Engineer: The target is dihydroorotate dehydrogenase from Candidatus Pelagibacterales.

Target sequence: MNFDFVYKICTKSEWSEAKQNNVFKGTALDLKDGYIHFSDKDQVKQTLNKFYINQTNLIILKVDALKLKNLVWEQSTDGNMFPHLYSDLDLDFVVKEYMIDLKDDGKHNLPDEL

Starting nanobody, numbered sequentially along the chain: EVQLVESGGGLVQAGGSLRLSCAASGFTNEELIDYWYRQAPGKEREWVAAINQGGRQNYADSVKGRFTISRDNSKNTVYLQMNSLKPEDTAVYYCNVIVKGLGGKIKNYWGQGTQVTVSS

Folding the sequences together gives this model.
């Protein structure tokens, strides 16, 4: 079902730190912008290609969107709407983790089903 | 073009009930999540409740147990049943709909708002 889940891209080290702290406060960009950047299922590939090209050690977190009380859909500079979380992310709302690998073209292998 | 029309607001005594409706028209798109927000005078707009197309719901702590969001897919209408109303619930209530349109582009629509006034 669309809009049941939103997806957070971060590094394995960022996720490991979040697990140690029992809360995800956001990536460096999230902290700079003041909210956690998420993607809809169909936006994940675009986000990887635009902001994470050539980067290794990435993980995708599948998050239950209906449990996110401060999730707001806002327009980005490209005119598309993206989900932004104006709070910390409770780890209990993360339902799945996907380790993703860099391909030879600098893009990432996505799982068949997100 | 999608249009959202809220209705059902009005003046009610504390402890009373109201049912708000948000009727959507012009939908040619599929996938929806619906929100209710409210804005009291001099305050920022606050989230109240959400429902997705599958009927999963979530509520702000301040209304949990008193308000119920529901959806009638055949009428393309979302409801907010508000029970045990308090003067603090006085606000303009807005519906907000997120849709995925042609080409997977996500769009965000807001209604005009409906006034709810709860007197003591």

Analyst: Every structure and outcome here is a computed prediction, not a laboratory measurement.

Engineer: Does the nanobody bind better with V99->P + K107->L?

Analyst: No, it is predicted to bind far worse. These CDR3 residues only graze the target's F3 and M81, and the variant has no reliable placement. Proline may distort the loop, but this step cannot separate the mutations. The starting design remains the current lead.

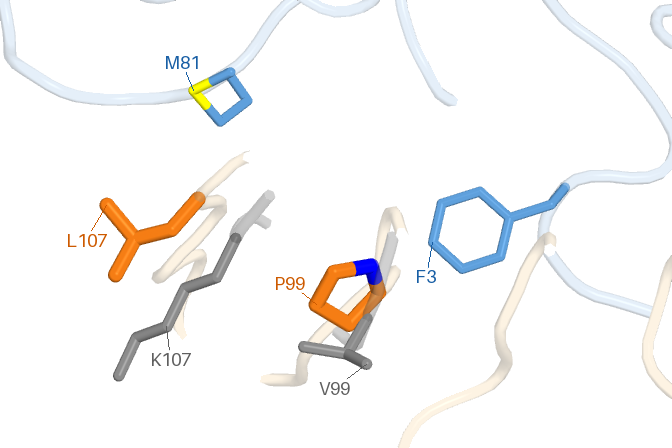
V99->P + K107->L overlaid on the earlier pose near target F3 and M81, with old side chains gray, new ones orange and target residues blue. In every panel, a dashed line is a polar contact in that particular model; the discussion ignores those that don't recur across predictions.

Engineer: Is binding stronger or weaker with I98->V?

Analyst: Stronger, by prediction, and it becomes the current lead. In CDR3, valine still rests against the target's F3 and W73. Elsewhere, binder R45 reaches target V72 and binder K100 hydrogen-bonds to target N2. The shorter side chain may let the surfaces settle together.

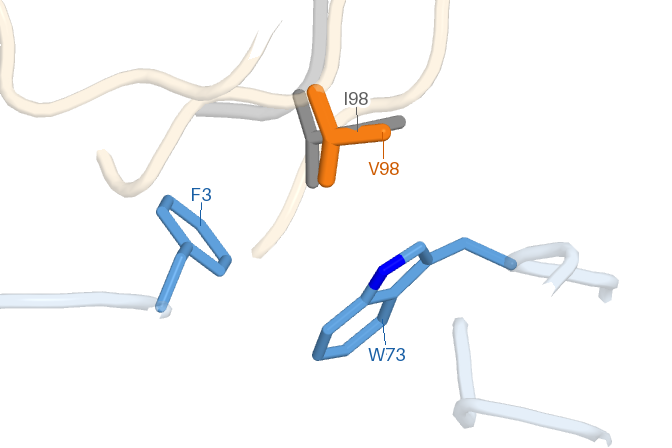
I98->V beside target F3 and W73.

Engineer: Give me a call on I33->R + Y35->R: keep, cut or indifferent?

Analyst: Cut; predicted binding worsens sharply, with no dependable docking. In CDR1, I33 lies against the target's F3 and L66, while Y35 touches and hydrogen-bonds to target W73. Charged arginines probably suit this greasy patch poorly.

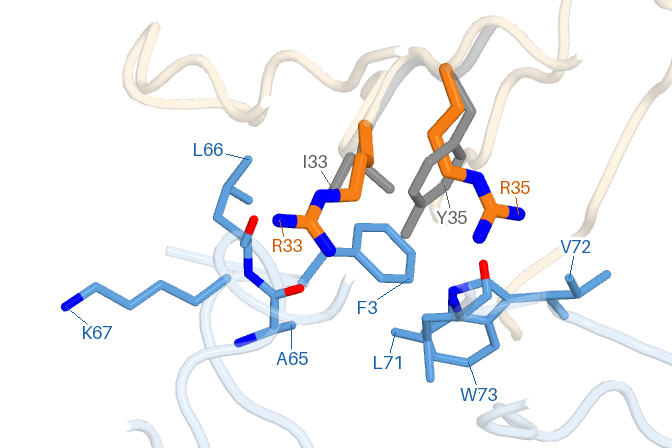
I33->R + Y35->R overlaid on the earlier pose near target F3, L66 and W73.

Engineer: Is Y35->V + G54->N likely to make the binder stickier?

Analyst: No, likely less sticky, so it is dropped. Valine loses the tyrosine's hold on target W73, and the CDR2 asparagine only brushes target N2 and D4. The contacts gained with V98 also disappear. Losing the ring is a plausible cause, though not isolated.

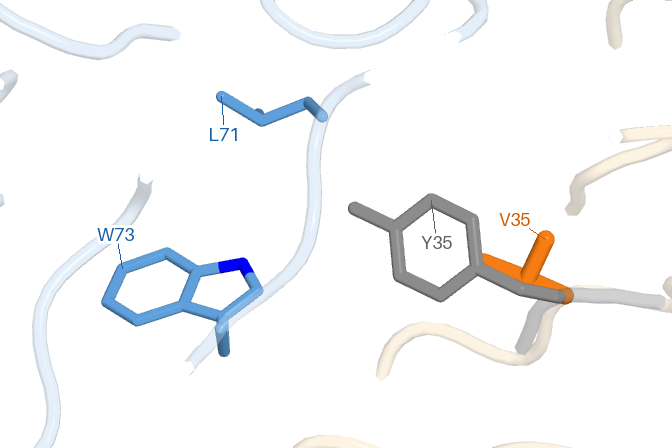
Y35->V near target L71 and W73.

Engineer: Would I33->W disrupt binding?

Analyst: Yes, severely in the prediction, so I33 stays. The variant finds no convincing position on the target. Tryptophan is hydrophobic too, but probably too bulky for isoleucine's place against target F3 and L66.

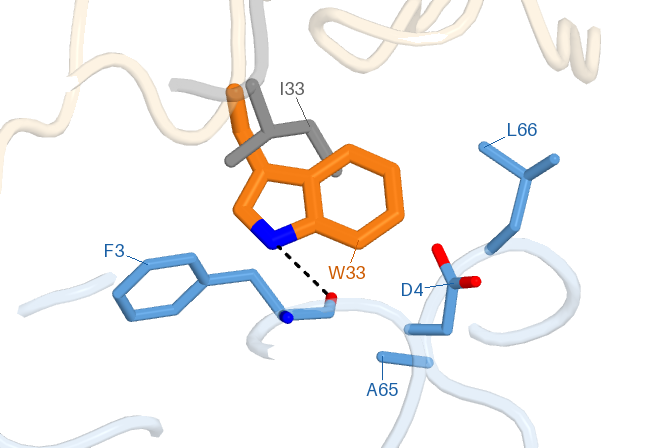
I33->W with target F3, D4, A65 and L66.

Engineer: Characterise the binding outcome of A50->N.

Analyst: Impaired predicted binding, so it is discarded. Both side chains at this CDR2 position merely skim target L66, and binder R45 loses target V72. Something larger than alanine may shift the fit.

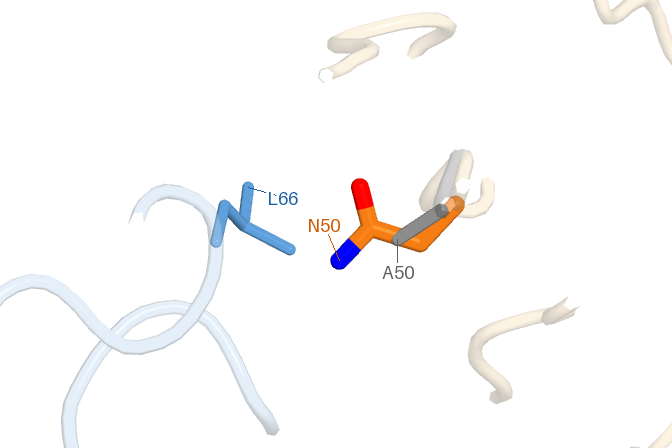
A50->N beside target L66.

Engineer: Does the nanobody bind better with I51->N?

Analyst: No, the prediction is worse, and I51 stays. Neither residue makes lasting target contact from this CDR2 position, yet binder Y35 no longer rests against target W73, and binder R45 loses target V72. The effect looks indirect.

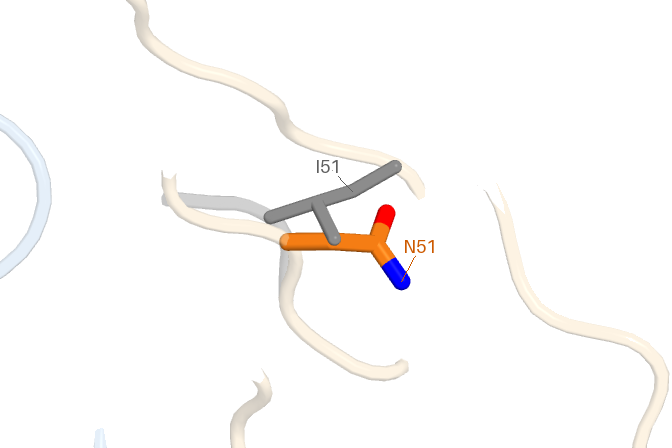
I51->N, with no target residue close enough to draw.

Engineer: Stronger or weaker with I51->W?

Analyst: Weaker, as modelled, so the current lead stands. Tryptophan also makes no lasting contact, while binder Y37 and R45 both leave target V72. With polar and bulky replacements both faring poorly, I infer that isoleucine supports the nanobody's own shape.

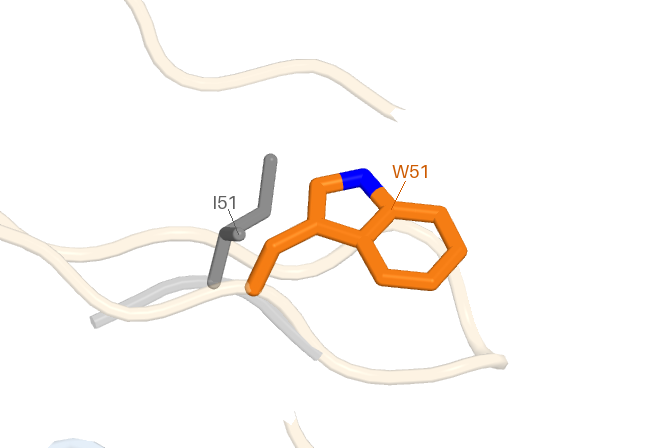
I51->W, with no target residue within drawing range.

Engineer: Keep, cut or indifferent on E31->Y + Q57->F?

Analyst: Cut; computed binding worsens. In CDR1, E31 sits against target N2, whereas tyrosine only grazes target M1 and F3. In CDR2, phenylalanine loses glutamine's faint touch on target L66. Despite gains elsewhere, including a salt bridge from binder R56 to target D4, neither ring finds a firm partner.

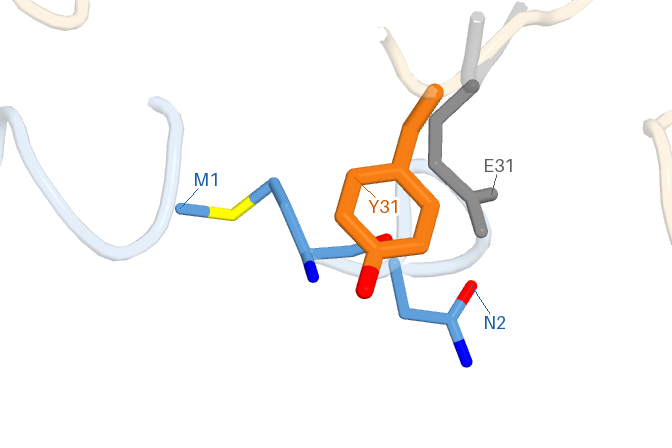
E31->Y near target M1 and N2.

Engineer: Is K105->R + I106->T likely to make it stickier?

Analyst: Yes, likely stickier, and both mutations enter the current lead. In CDR3, K105 has no stable partner, but arginine hydrogen-bonds to target D78's backbone and lies against target N80. Threonine keeps isoleucine's contacts with target F3, W73 and M81, and hydrogen-bonds to target D40. Its backbone also bonds to target N80 and M81. A small, partly polar side chain seems suited to this border between oily and charged surface, though either mutation could drive the gain.

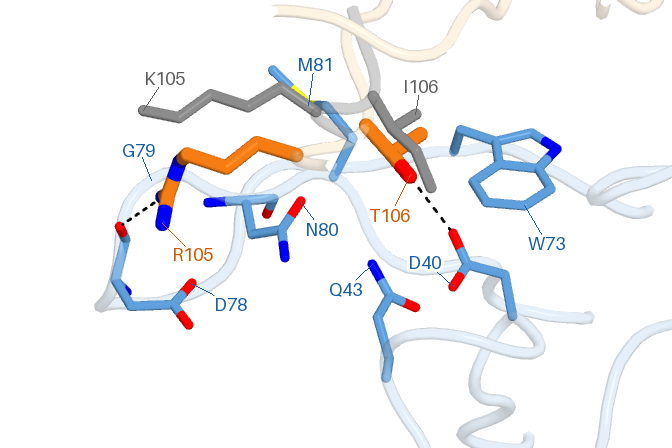
K105->R + I106->T among target D40, W73, D78, N80 and M81.

Engineer: Would G104->N + N108->A disrupt binding?

Analyst: No, predicted binding improves, and both join the current lead. In CDR3, asparagine settles against target D42, which glycine hardly reaches. Alanine gives up N108's hydrogen bond to target W73's backbone but still touches target M81. That bond appears dispensable here, although the credit cannot be divided.

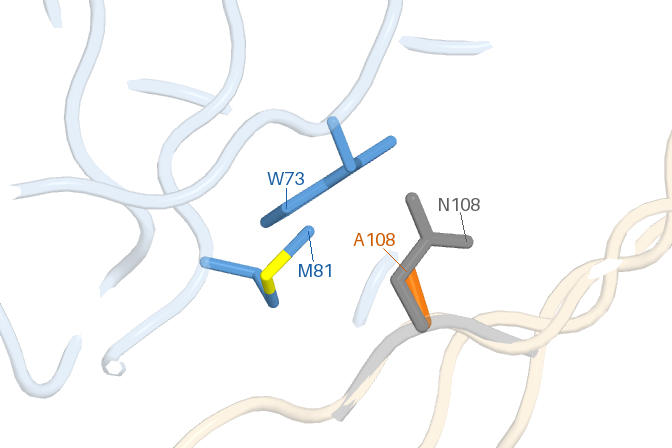
N108->A beside target W73 and M81.

Engineer: Characterise the outcome of Y35->M + R105->Y.

Analyst: Greatly impaired predicted binding, with no trustworthy pose, so both are dropped. Methionine cannot reproduce Y35's aromatic contact and hydrogen bond with target W73. Tyrosine removes the arginine that bonds to target D78's backbone. Either loss could matter.

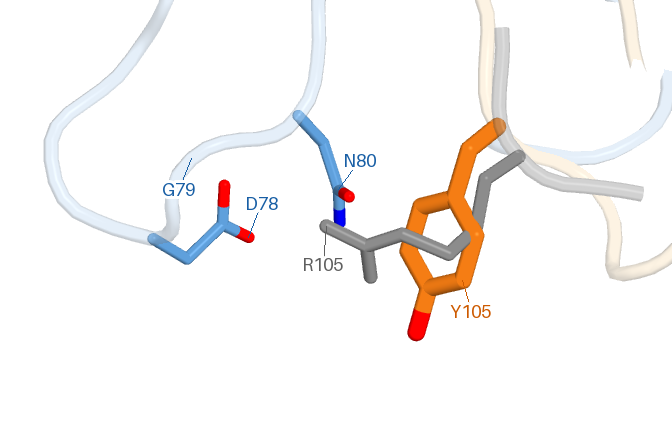
R105->Y near target D78, G79 and N80.

Engineer: Does it bind better with I33->F + R56->W?

Analyst: No, far worse in the prediction, so neither stays. Phenylalanine touches target F3 and L66, but tryptophan forfeits the salt bridge from CDR2's R56 to target D64 and only brushes L66. Binder Y59 also loses its backbone hydrogen bond to target K69. The lost charge pair and crowding at position 33 are both plausible causes.

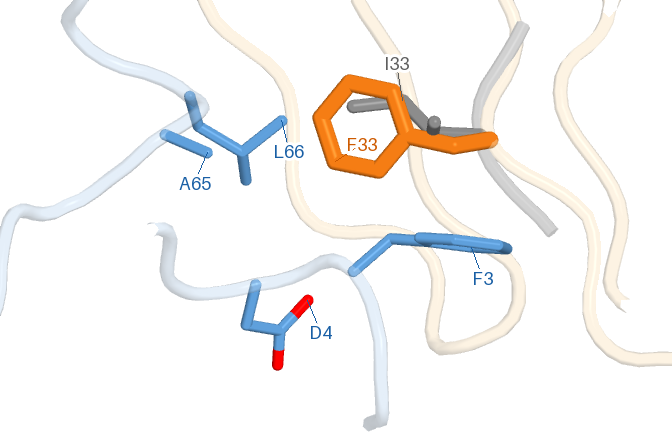
I33->F with target F3, D4, A65 and L66.

Engineer: Stronger or weaker with Y35->V + N58->D?

Analyst: Much weaker, by prediction, so the current lead holds. Valine again loses target W73. In CDR2, aspartate forms salt bridges with target K67 and K69, but gives up asparagine's contact and hydrogen bond with target L66 and its backbone. The new charge pairs apparently cannot offset these losses.

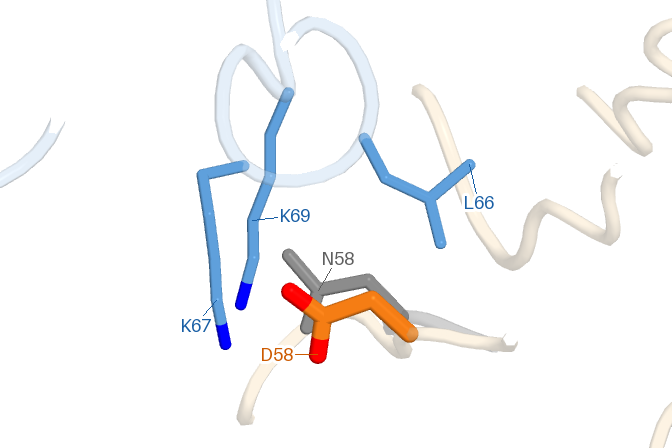
N58->D near target L66, K67 and K69.

Engineer: Keep, cut or indifferent on Y35->K?

Analyst: Cut; predicted binding falls steeply, and the placement becomes unreliable. This step isolates position 35, where lysine replaces the ring and hydroxyl that engage target W73. Every variant lacking this tyrosine has fared worse, suggesting it is an anchor.

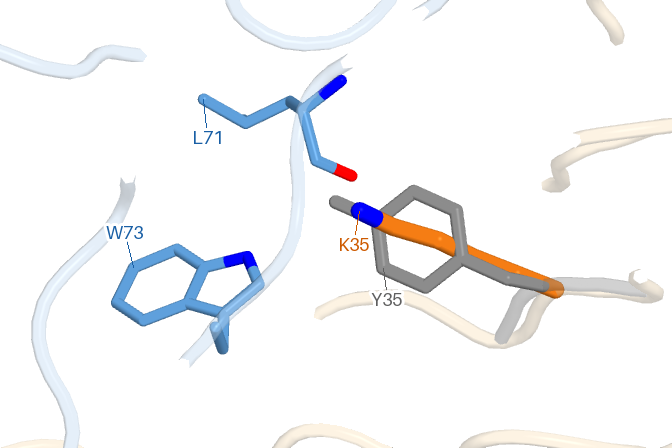
Y35->K overlaid on the earlier pose near target L71 and W73.

Engineer: Is E31->I + I51->L likely to make it stickier?

Analyst: No, likely far less sticky, and both are discarded. No credible complex emerges. The pair removes the glutamate beside target N2 and reshapes a residue that only skims target L66. Those modest contacts don't explain so large a drop.

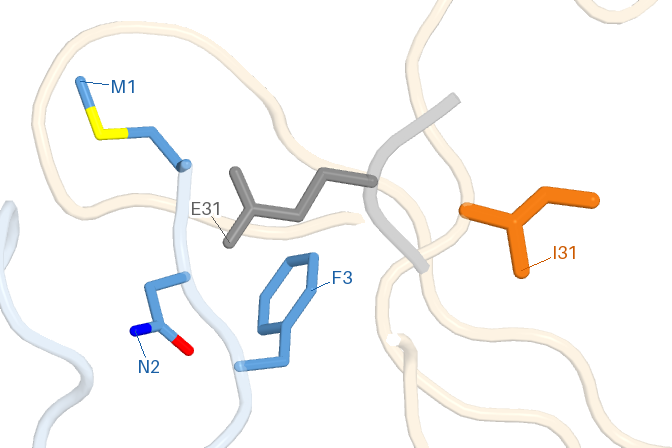
E31->I overlaid on the earlier pose near target M1, N2 and F3.

Engineer: Would E31->M disrupt binding?

Analyst: Yes, heavily as modelled, with no settled pose, so E31 stays. Its contact with target N2 looks minor, but tyrosine, isoleucine and methionine all remove its charge, and all appear in poorer variants. The target's N-terminal end may favor an acidic neighbour.

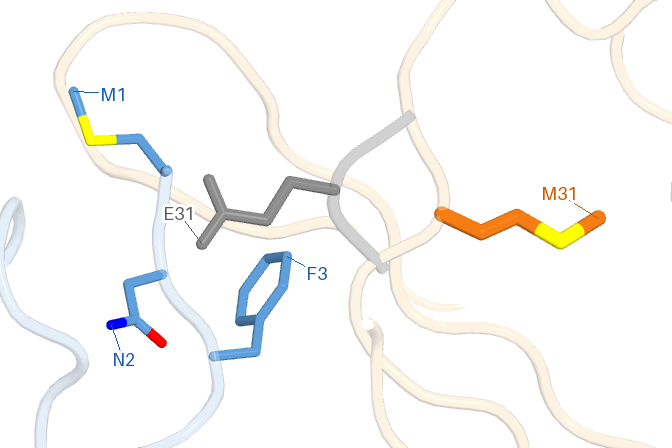
E31->M overlaid on the earlier pose near target M1, N2 and F3.

Engineer: Characterise the outcome of T106->Q.

Analyst: Strongly impaired predicted binding, so threonine stays. Glutamine hydrogen-bonds to target D40 and Q43, but loses the contact with target M81 and the backbone bonds to N80 and M81. The longer side chain probably pushes CDR3 away from that target strand.

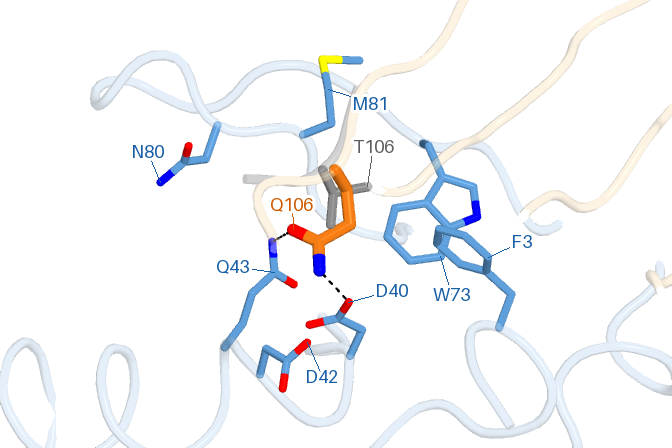
T106->Q among target F3, D40, Q43, W73, N80 and M81.

Engineer: Does it bind better with A50->M + K100->N?

Analyst: No, it is predicted to be far worse, with uncertain docking, so both are dropped. In CDR3, K100 lies against target F3 and forms salt bridges with target D40 and D42, which neutral asparagine cannot do. Methionine may also crowd position 50 near target L66, so the cause is unresolved.

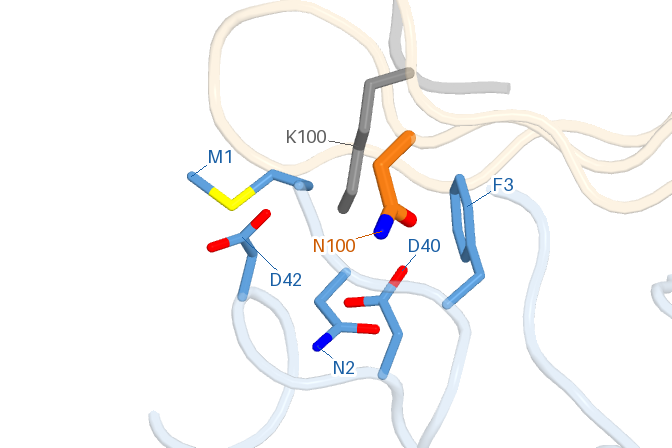
K100->N overlaid on the earlier pose near target F3, D40 and D42.

Engineer: Which design comes out best overall?

Analyst: The one carrying I98->V + G104->N + K105->R + I106->T + N108->A, all in CDR3. It is predicted to bind far better than the starting design, with a confidently modelled interface.

Final sequence: EVQLVESGGGLVQAGGSLRLSCAASGFTNEELIDYWYRQAPGKEREWVAAINQGGRQNYADSVKGRFTISRDNSKNTVYLQMNSLKPEDTAVYYCNVVVKGLGNRTKAYWGQGTQVTVSS

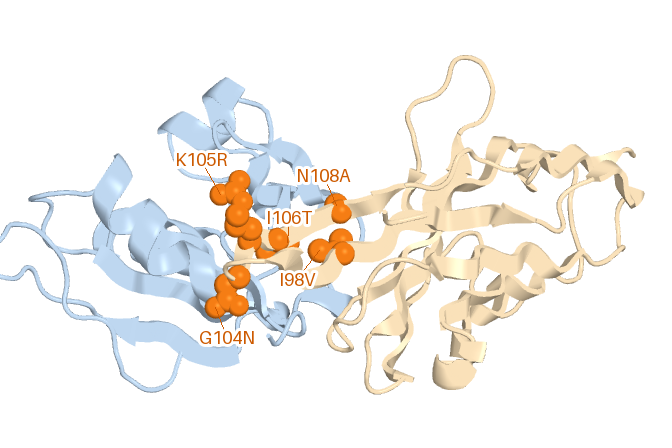
The final complex, with the target pale blue, the binder pale orange and side chains that differ from the start as orange spheres.

Engineer: What does this target want from a binder?

Analyst: The predictions favor compact side chains against the target's hydrophobic F3, W73 and M81: binder I33, V98 and T106, with Y35 supplying a ring and hydrogen bond to W73. Threonine at 106 also reaches target D40 while allowing backbone bonds to target N80 and M81.

Around that patch they favor matched charges, with binder K100 facing target D40 and D42, binder R56 facing target D64, and binder D61 facing target K69. Binder N58 and R105 hydrogen-bond to the target's backbone, and binder E31 is best left acidic. Several of these preferences rest on paired mutations, and D61 on its contact alone.

The predictions argue against replacing binder Y35 or I51, enlarging positions 33, 50 or 106, and trading backbone hydrogen bonds for new side-chain contacts.